User: The target is 5-carboxymethyl-2-hydroxymuconate Delta-isomerase from Phyllobacteriaceae: MPHITIEYSAGSSRRIDIDALARAVHSAAQSSGHFAPNVVRTFAQEANFSCVADEADDNCFVQIIMRMAPGRTREVRKEISQLVFAAAAYAVAKELERGRLGLRIDITESDPELSVSRNTLPL

The starting 70-residue minibinder is: SFVDAIFDMFRDLLAMAAAGGFSASQTEKYERYREIAEEAKRREERGELSETYQLIARQSKILLDAIAAQ

Where do they meet?

Model: Binder helices 1 and 3 lie against a helical, largely nonpolar patch that includes target A28, L83, F85, A86 and Y90, with hydrogen bonds to target S31 and E97. All structures and binding effects here are computed predictions, not measurements. Each variant is compared with the parent sequence, the best binder so far.

User: Does Y to R at position 53, with Q to L at position 59, reduce the binder's hold?

Model: Yes, the predicted hold is greatly reduced. In the parent sequence, Y53 rests against target E97, and Q59 against target L83 and A86. The variant cannot be placed reliably, so its contacts offer no explanation.

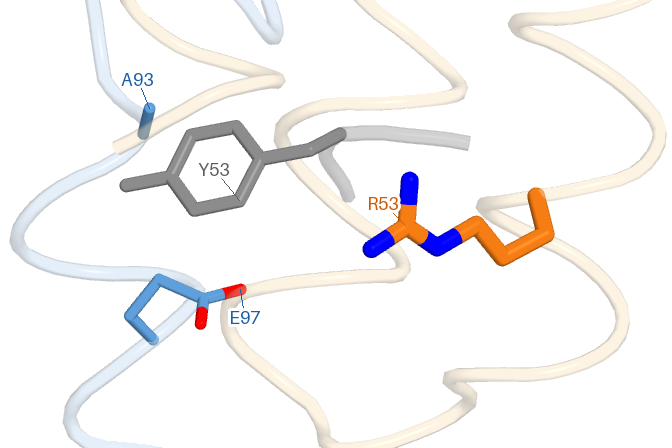
Y to R at position 53, overlaid on the parent pose near target A93 and E97, with the old side chain gray, the new orange and target residues blue. Dashes in these pictures mark polar contacts in a single prediction; the description keeps to bonds found in a majority of the models.

User: Is combining S to D at position 1, T to V at position 52 and Q to A at position 59 deleterious?

Model: Yes, predicted binding is far worse, with no dependable pose. Valine lacks the hydroxyl of binder T52, which hydrogen-bonds to target E97, though that possible cost cannot be separated from the other substitutions.

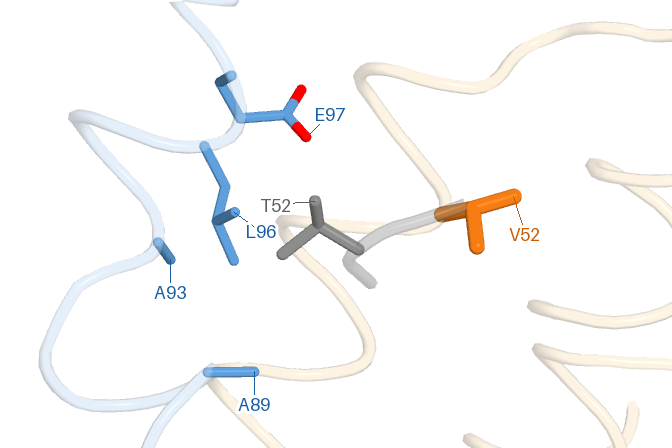
T to V at position 52, overlaid on the parent pose near target A93, L96 and E97.

User: Does A to S at position 17, with Q to T at position 59, improve or worsen binding?

Model: It worsens predicted binding sharply. Binder A17 only grazes target S31, while binder Q59 is more engaged, but the variant's uncertain placement leaves the cause open.

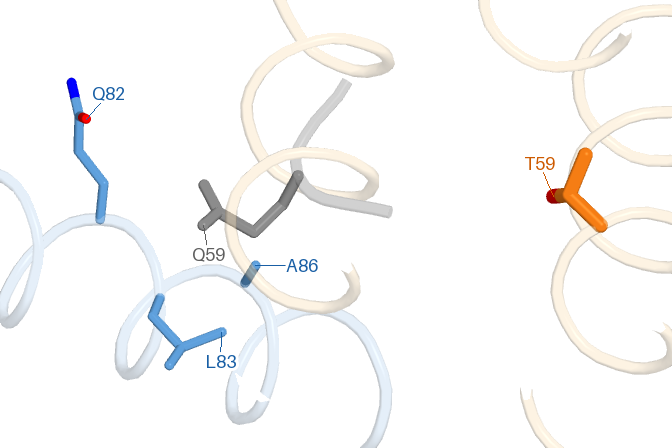
Q to T at position 59, overlaid on the parent pose near target Q82, L83 and A86.

User: Does Y to K at position 53, with Q to W at position 59, push affinity up or down?

Model: Down, as modelled. Binder K53 forms a salt bridge with target E97, and the tryptophan adds target Q82 to glutamine's contacts. However, binder T52 loses target L96 and its hydrogen bond to E97, and binder L63 leaves target L83. Those losses may outweigh the gains.

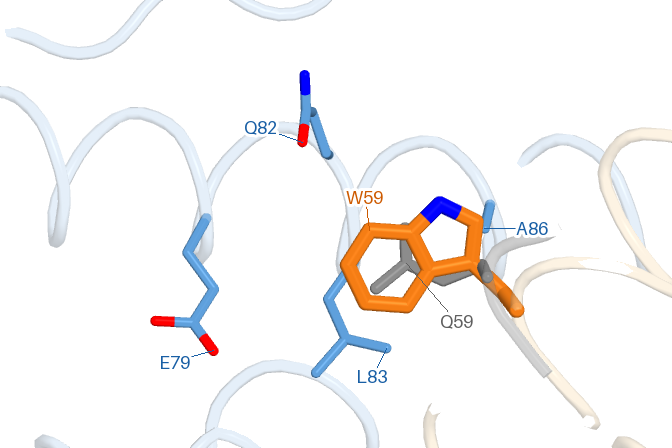
Q to W at position 59, beside target E79, Q82, L83 and A86.

User: Does the variant with only Q to V at position 59 gain or lose affinity?

Model: It loses much of its predicted affinity and has no credible pose. Valine branches close to the backbone, which may suit the helix poorly where it meets target L83 and A86.

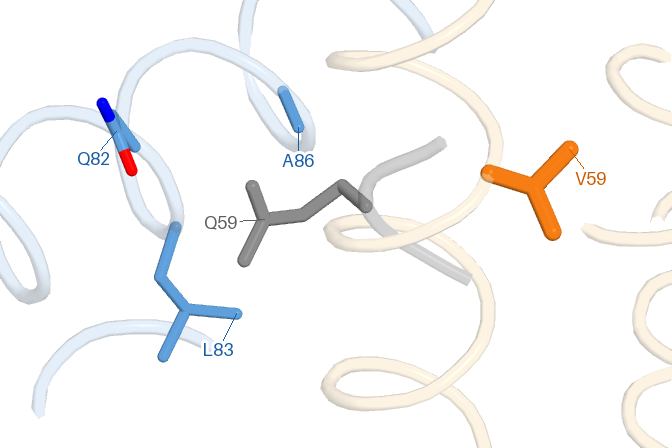
Q to V at position 59, beside target Q82, L83 and A86.

User: Do V to L at position 3, Q to L at position 26 and Q to G at position 59 loosen the hold?

Model: Yes, the computed hold is far weaker, and no clear arrangement emerges. Of the three original residues, only binder Q59 steadily touches the target, but no substitution is isolated here.

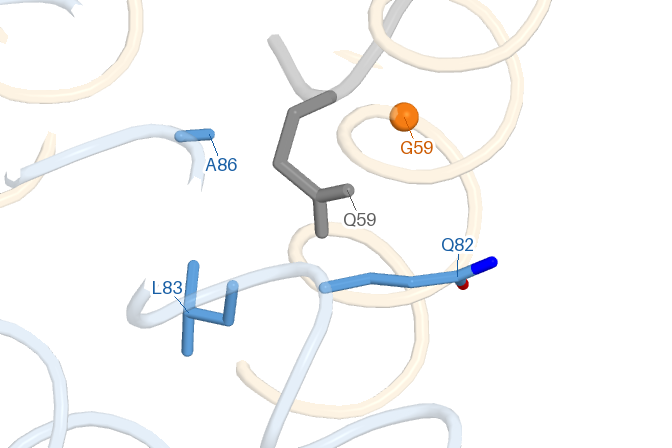
Q to G at position 59, beside target Q82, L83 and A86.

User: Is F to H at position 7 deleterious to binding?

Model: No, it is predicted to be advantageous, and it enters the parent sequence. Binder F7 lies against target Y90 and A93. Histidine gives up A93 but keeps a ring against Y90 and hydrogen-bonds to its backbone, which plausibly explains the gain.

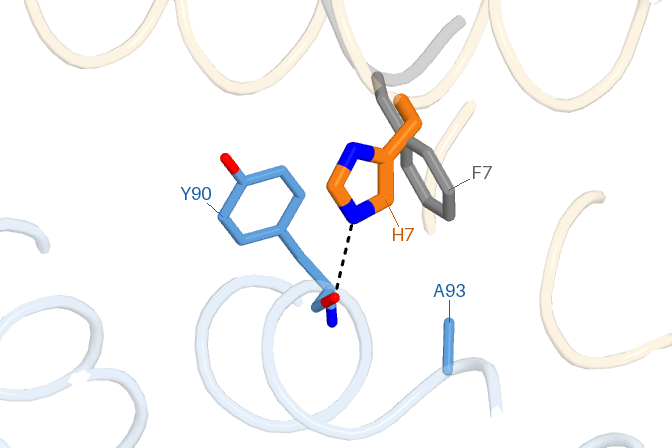
F to H at position 7, beside target Y90 and A93.

User: Does F to M at position 10, with L to Y at position 55, improve or worsen binding?

Model: It greatly worsens modelled binding. Binder F10 covers target L83, A86, A87 and Y90, whereas methionine reaches only A86 and Y90. Binder Y55 keeps target F85 but loses A86. Although binder L14 gains contacts, it and H7 lose their hydrogen bonds, suggesting a wider disturbance.

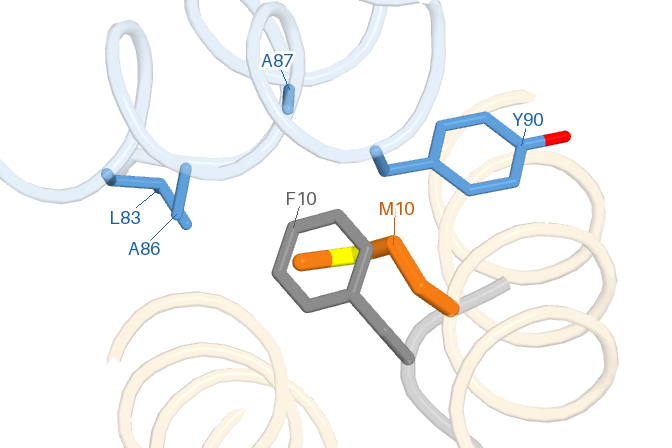
F to M at position 10, beside target L83, A86, A87 and Y90.

User: Does A to G at position 17, with Q to M at position 59, move affinity up or down?

Model: Far down, in the prediction. Glycine may destabilize the helix facing target S31, and methionine removes an amide beside target Q82 and A86. Without a trustworthy pose, both explanations are conjecture.

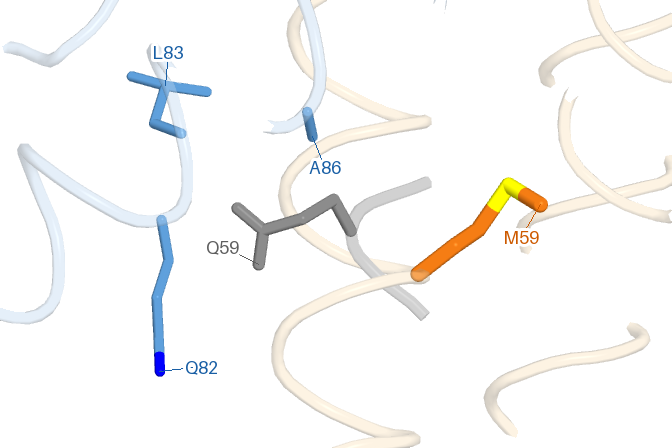
Q to M at position 59, beside target Q82, L83 and A86.

User: With L to I at position 14 and A to L at position 18, does the binder gain or lose affinity?

Model: It gains predicted affinity, and both substitutions carry forward. Binder I14 keeps target A28 and trades a backbone hydrogen bond to S31 for packing against S27 and S31. Binder L18 reaches target Q30 and S31, where alanine only brushed S31. The broader coverage probably helps, though neither substitution earns separate credit.

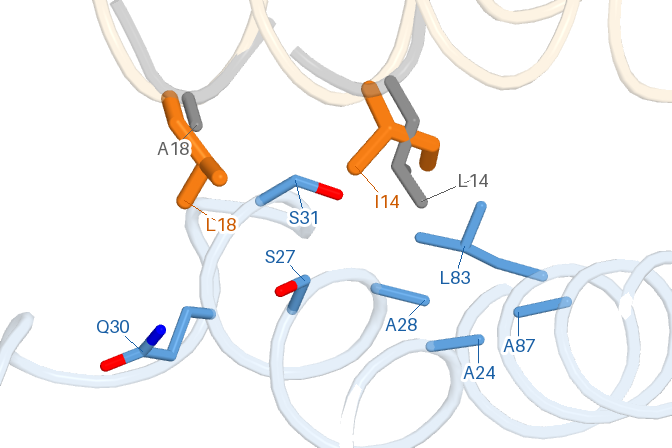
L to I at position 14 and A to L at position 18, beside target S27, A28, Q30 and S31.

User: Does L to D at position 55 reduce the hold?

Model: Yes, the expected hold drops steeply. Leucine sits against target F85 and A86, while aspartate hardly reaches either. In this parent sequence, the lost nonpolar packing apparently goes uncompensated.

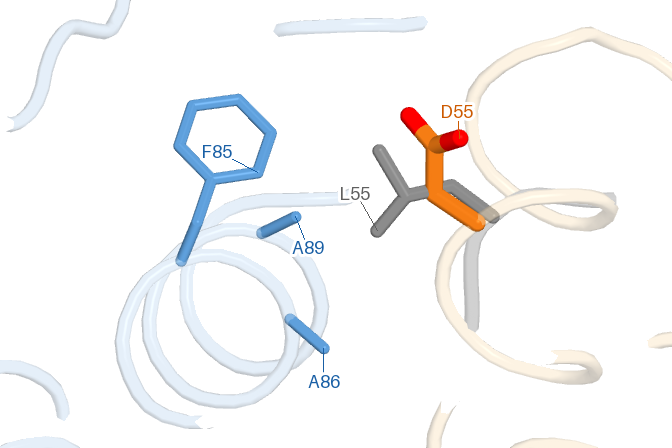
L to D at position 55, beside target F85, A86 and A89.

User: Is combining L to D at position 55, Q to G at position 59 and I to V at position 62 deleterious?

Model: No, it is computed to be advantageous, and all three join the parent sequence. Binder D55 meets target F85, binder G59 only skims the surface glutamine occupied, and binder V62 makes a new contact with target E79. Binder F10, A17 and T52 gain packing, while I14 loses some and H7 loses its hydrogen bond. Perhaps the smaller side chains together let the helices settle differently, since D55 and G59 each appear in much poorer variants.

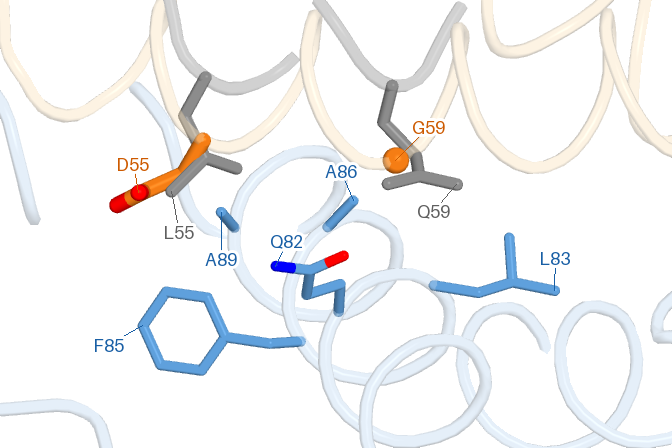
L to D at position 55 and Q to G at position 59, beside target Q82, L83, F85 and A86.

User: Does T to Y at position 52, with G to L at position 59, improve or worsen binding?

Model: It worsens predicted binding severely, leaving no reliable placement. Binder T52 nestles against target A93, L96 and E97 and hydrogen-bonds to E97. Both replacements are bulkier, so either could crowd the interface.

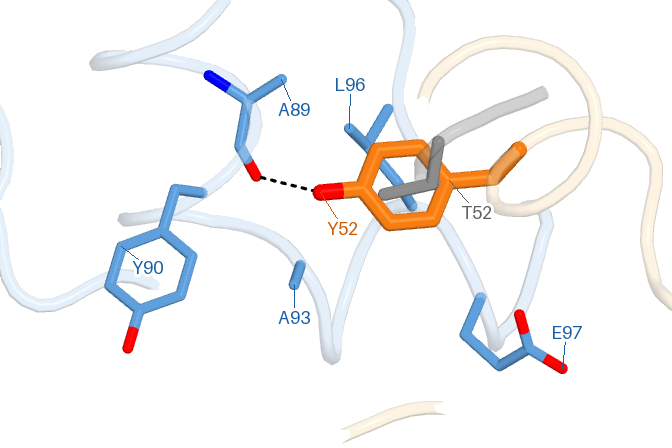
T to Y at position 52, beside target A93, L96 and E97.

User: Does I to L at position 14, with L to W at position 63, push affinity up or down?

Model: Down, as computed. Binder residue 14 shifts from target A28 to S27, while tryptophan retains target L83. Binder A17 and L18 lose their contacts around target Q30 and S31, which may account for the decline.

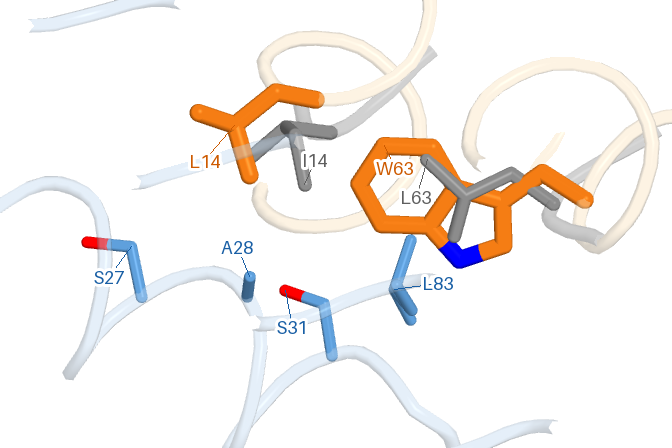
I to L at position 14 and L to W at position 63, beside target S27, A28, S31 and L83.

User: Does the variant with only L to W at position 63 gain or lose affinity?

Model: It loses predicted affinity. Tryptophan keeps target L83, adds A28 and S31, and hydrogen-bonds to the S31 backbone. Yet binder I14, A17 and L18 lose target A28, S31 and Q30 respectively, so the large ring seems to compete with helix 1.

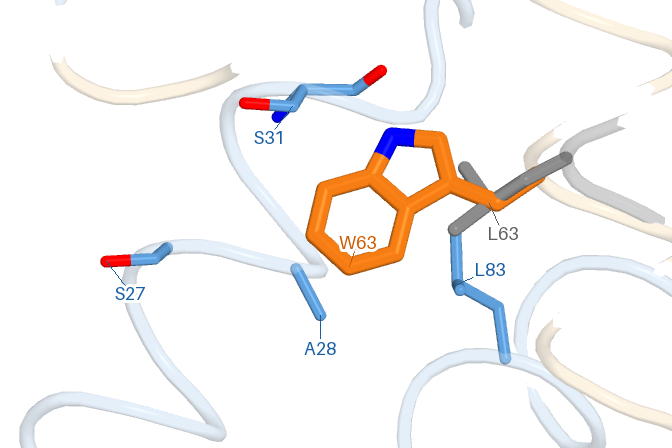
L to W at position 63, beside target A28, S31 and L83.

User: Does I to T at position 14 weaken the hold?

Model: No, the modelled hold is about the same, and the parent sequence keeps isoleucine. Threonine touches target S27 instead of A28, apparently an even trade on this partly polar surface.

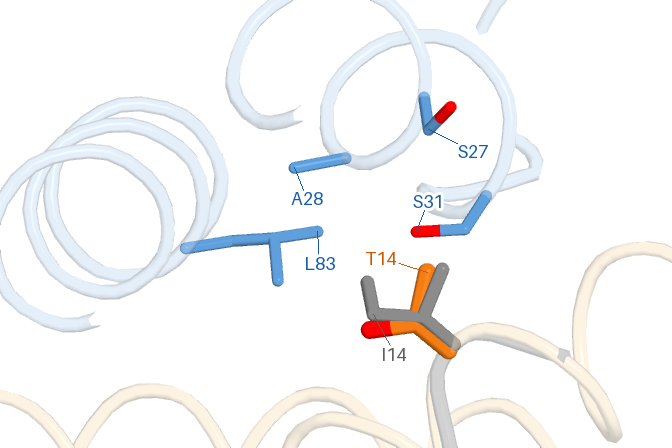
I to T at position 14, beside target S27, A28 and S31.

User: Which design is best overall?

Model: The one carrying H7, I14, L18, D55, G59 and V62, which has a confidently modelled interface and far better predicted binding than the start: SFVDAIHDMFRDLIAMALAGGFSASQTEKYERYREIAEEAKRREERGELSETYQDIARGSKVLLDAIAAQ

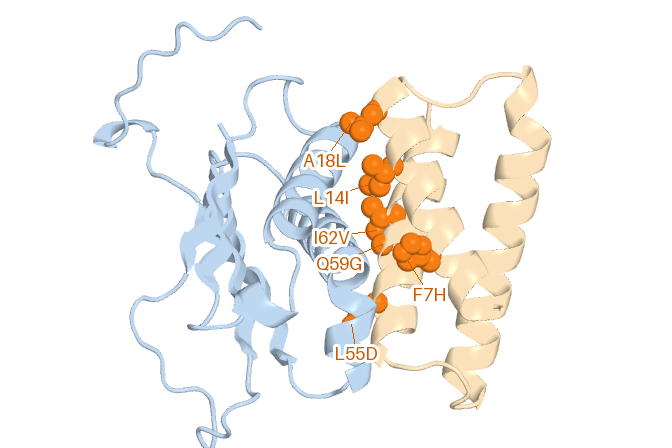
The final complex, with the target pale blue, the binder pale orange and side chains that differ from the start as orange spheres.

User: What does this target want from a binder?

Model: On binder helix 1, the predictions favor histidine at 7 against target Y90, and retain an aromatic F10 across target L83, A86, A87 and Y90. They also favor medium-sized side chains facing target S27 to S31: isoleucine or threonine at 14, with leucine at 18.

Around helix 3, the best design keeps small hydroxyl-bearing S50 and T52 bonded to target E97, nonpolar I56 against target Y90, and leucine rather than tryptophan at 63.

Binder positions 55 and 59 depend on context. D55 and G59 are favored together with V62, but the predictions argue against aspartate alone at 55 or valine at 59, and every other variant altering 59 also fares worse. They likewise discourage bulky additions that win new contacts at the expense of existing ones.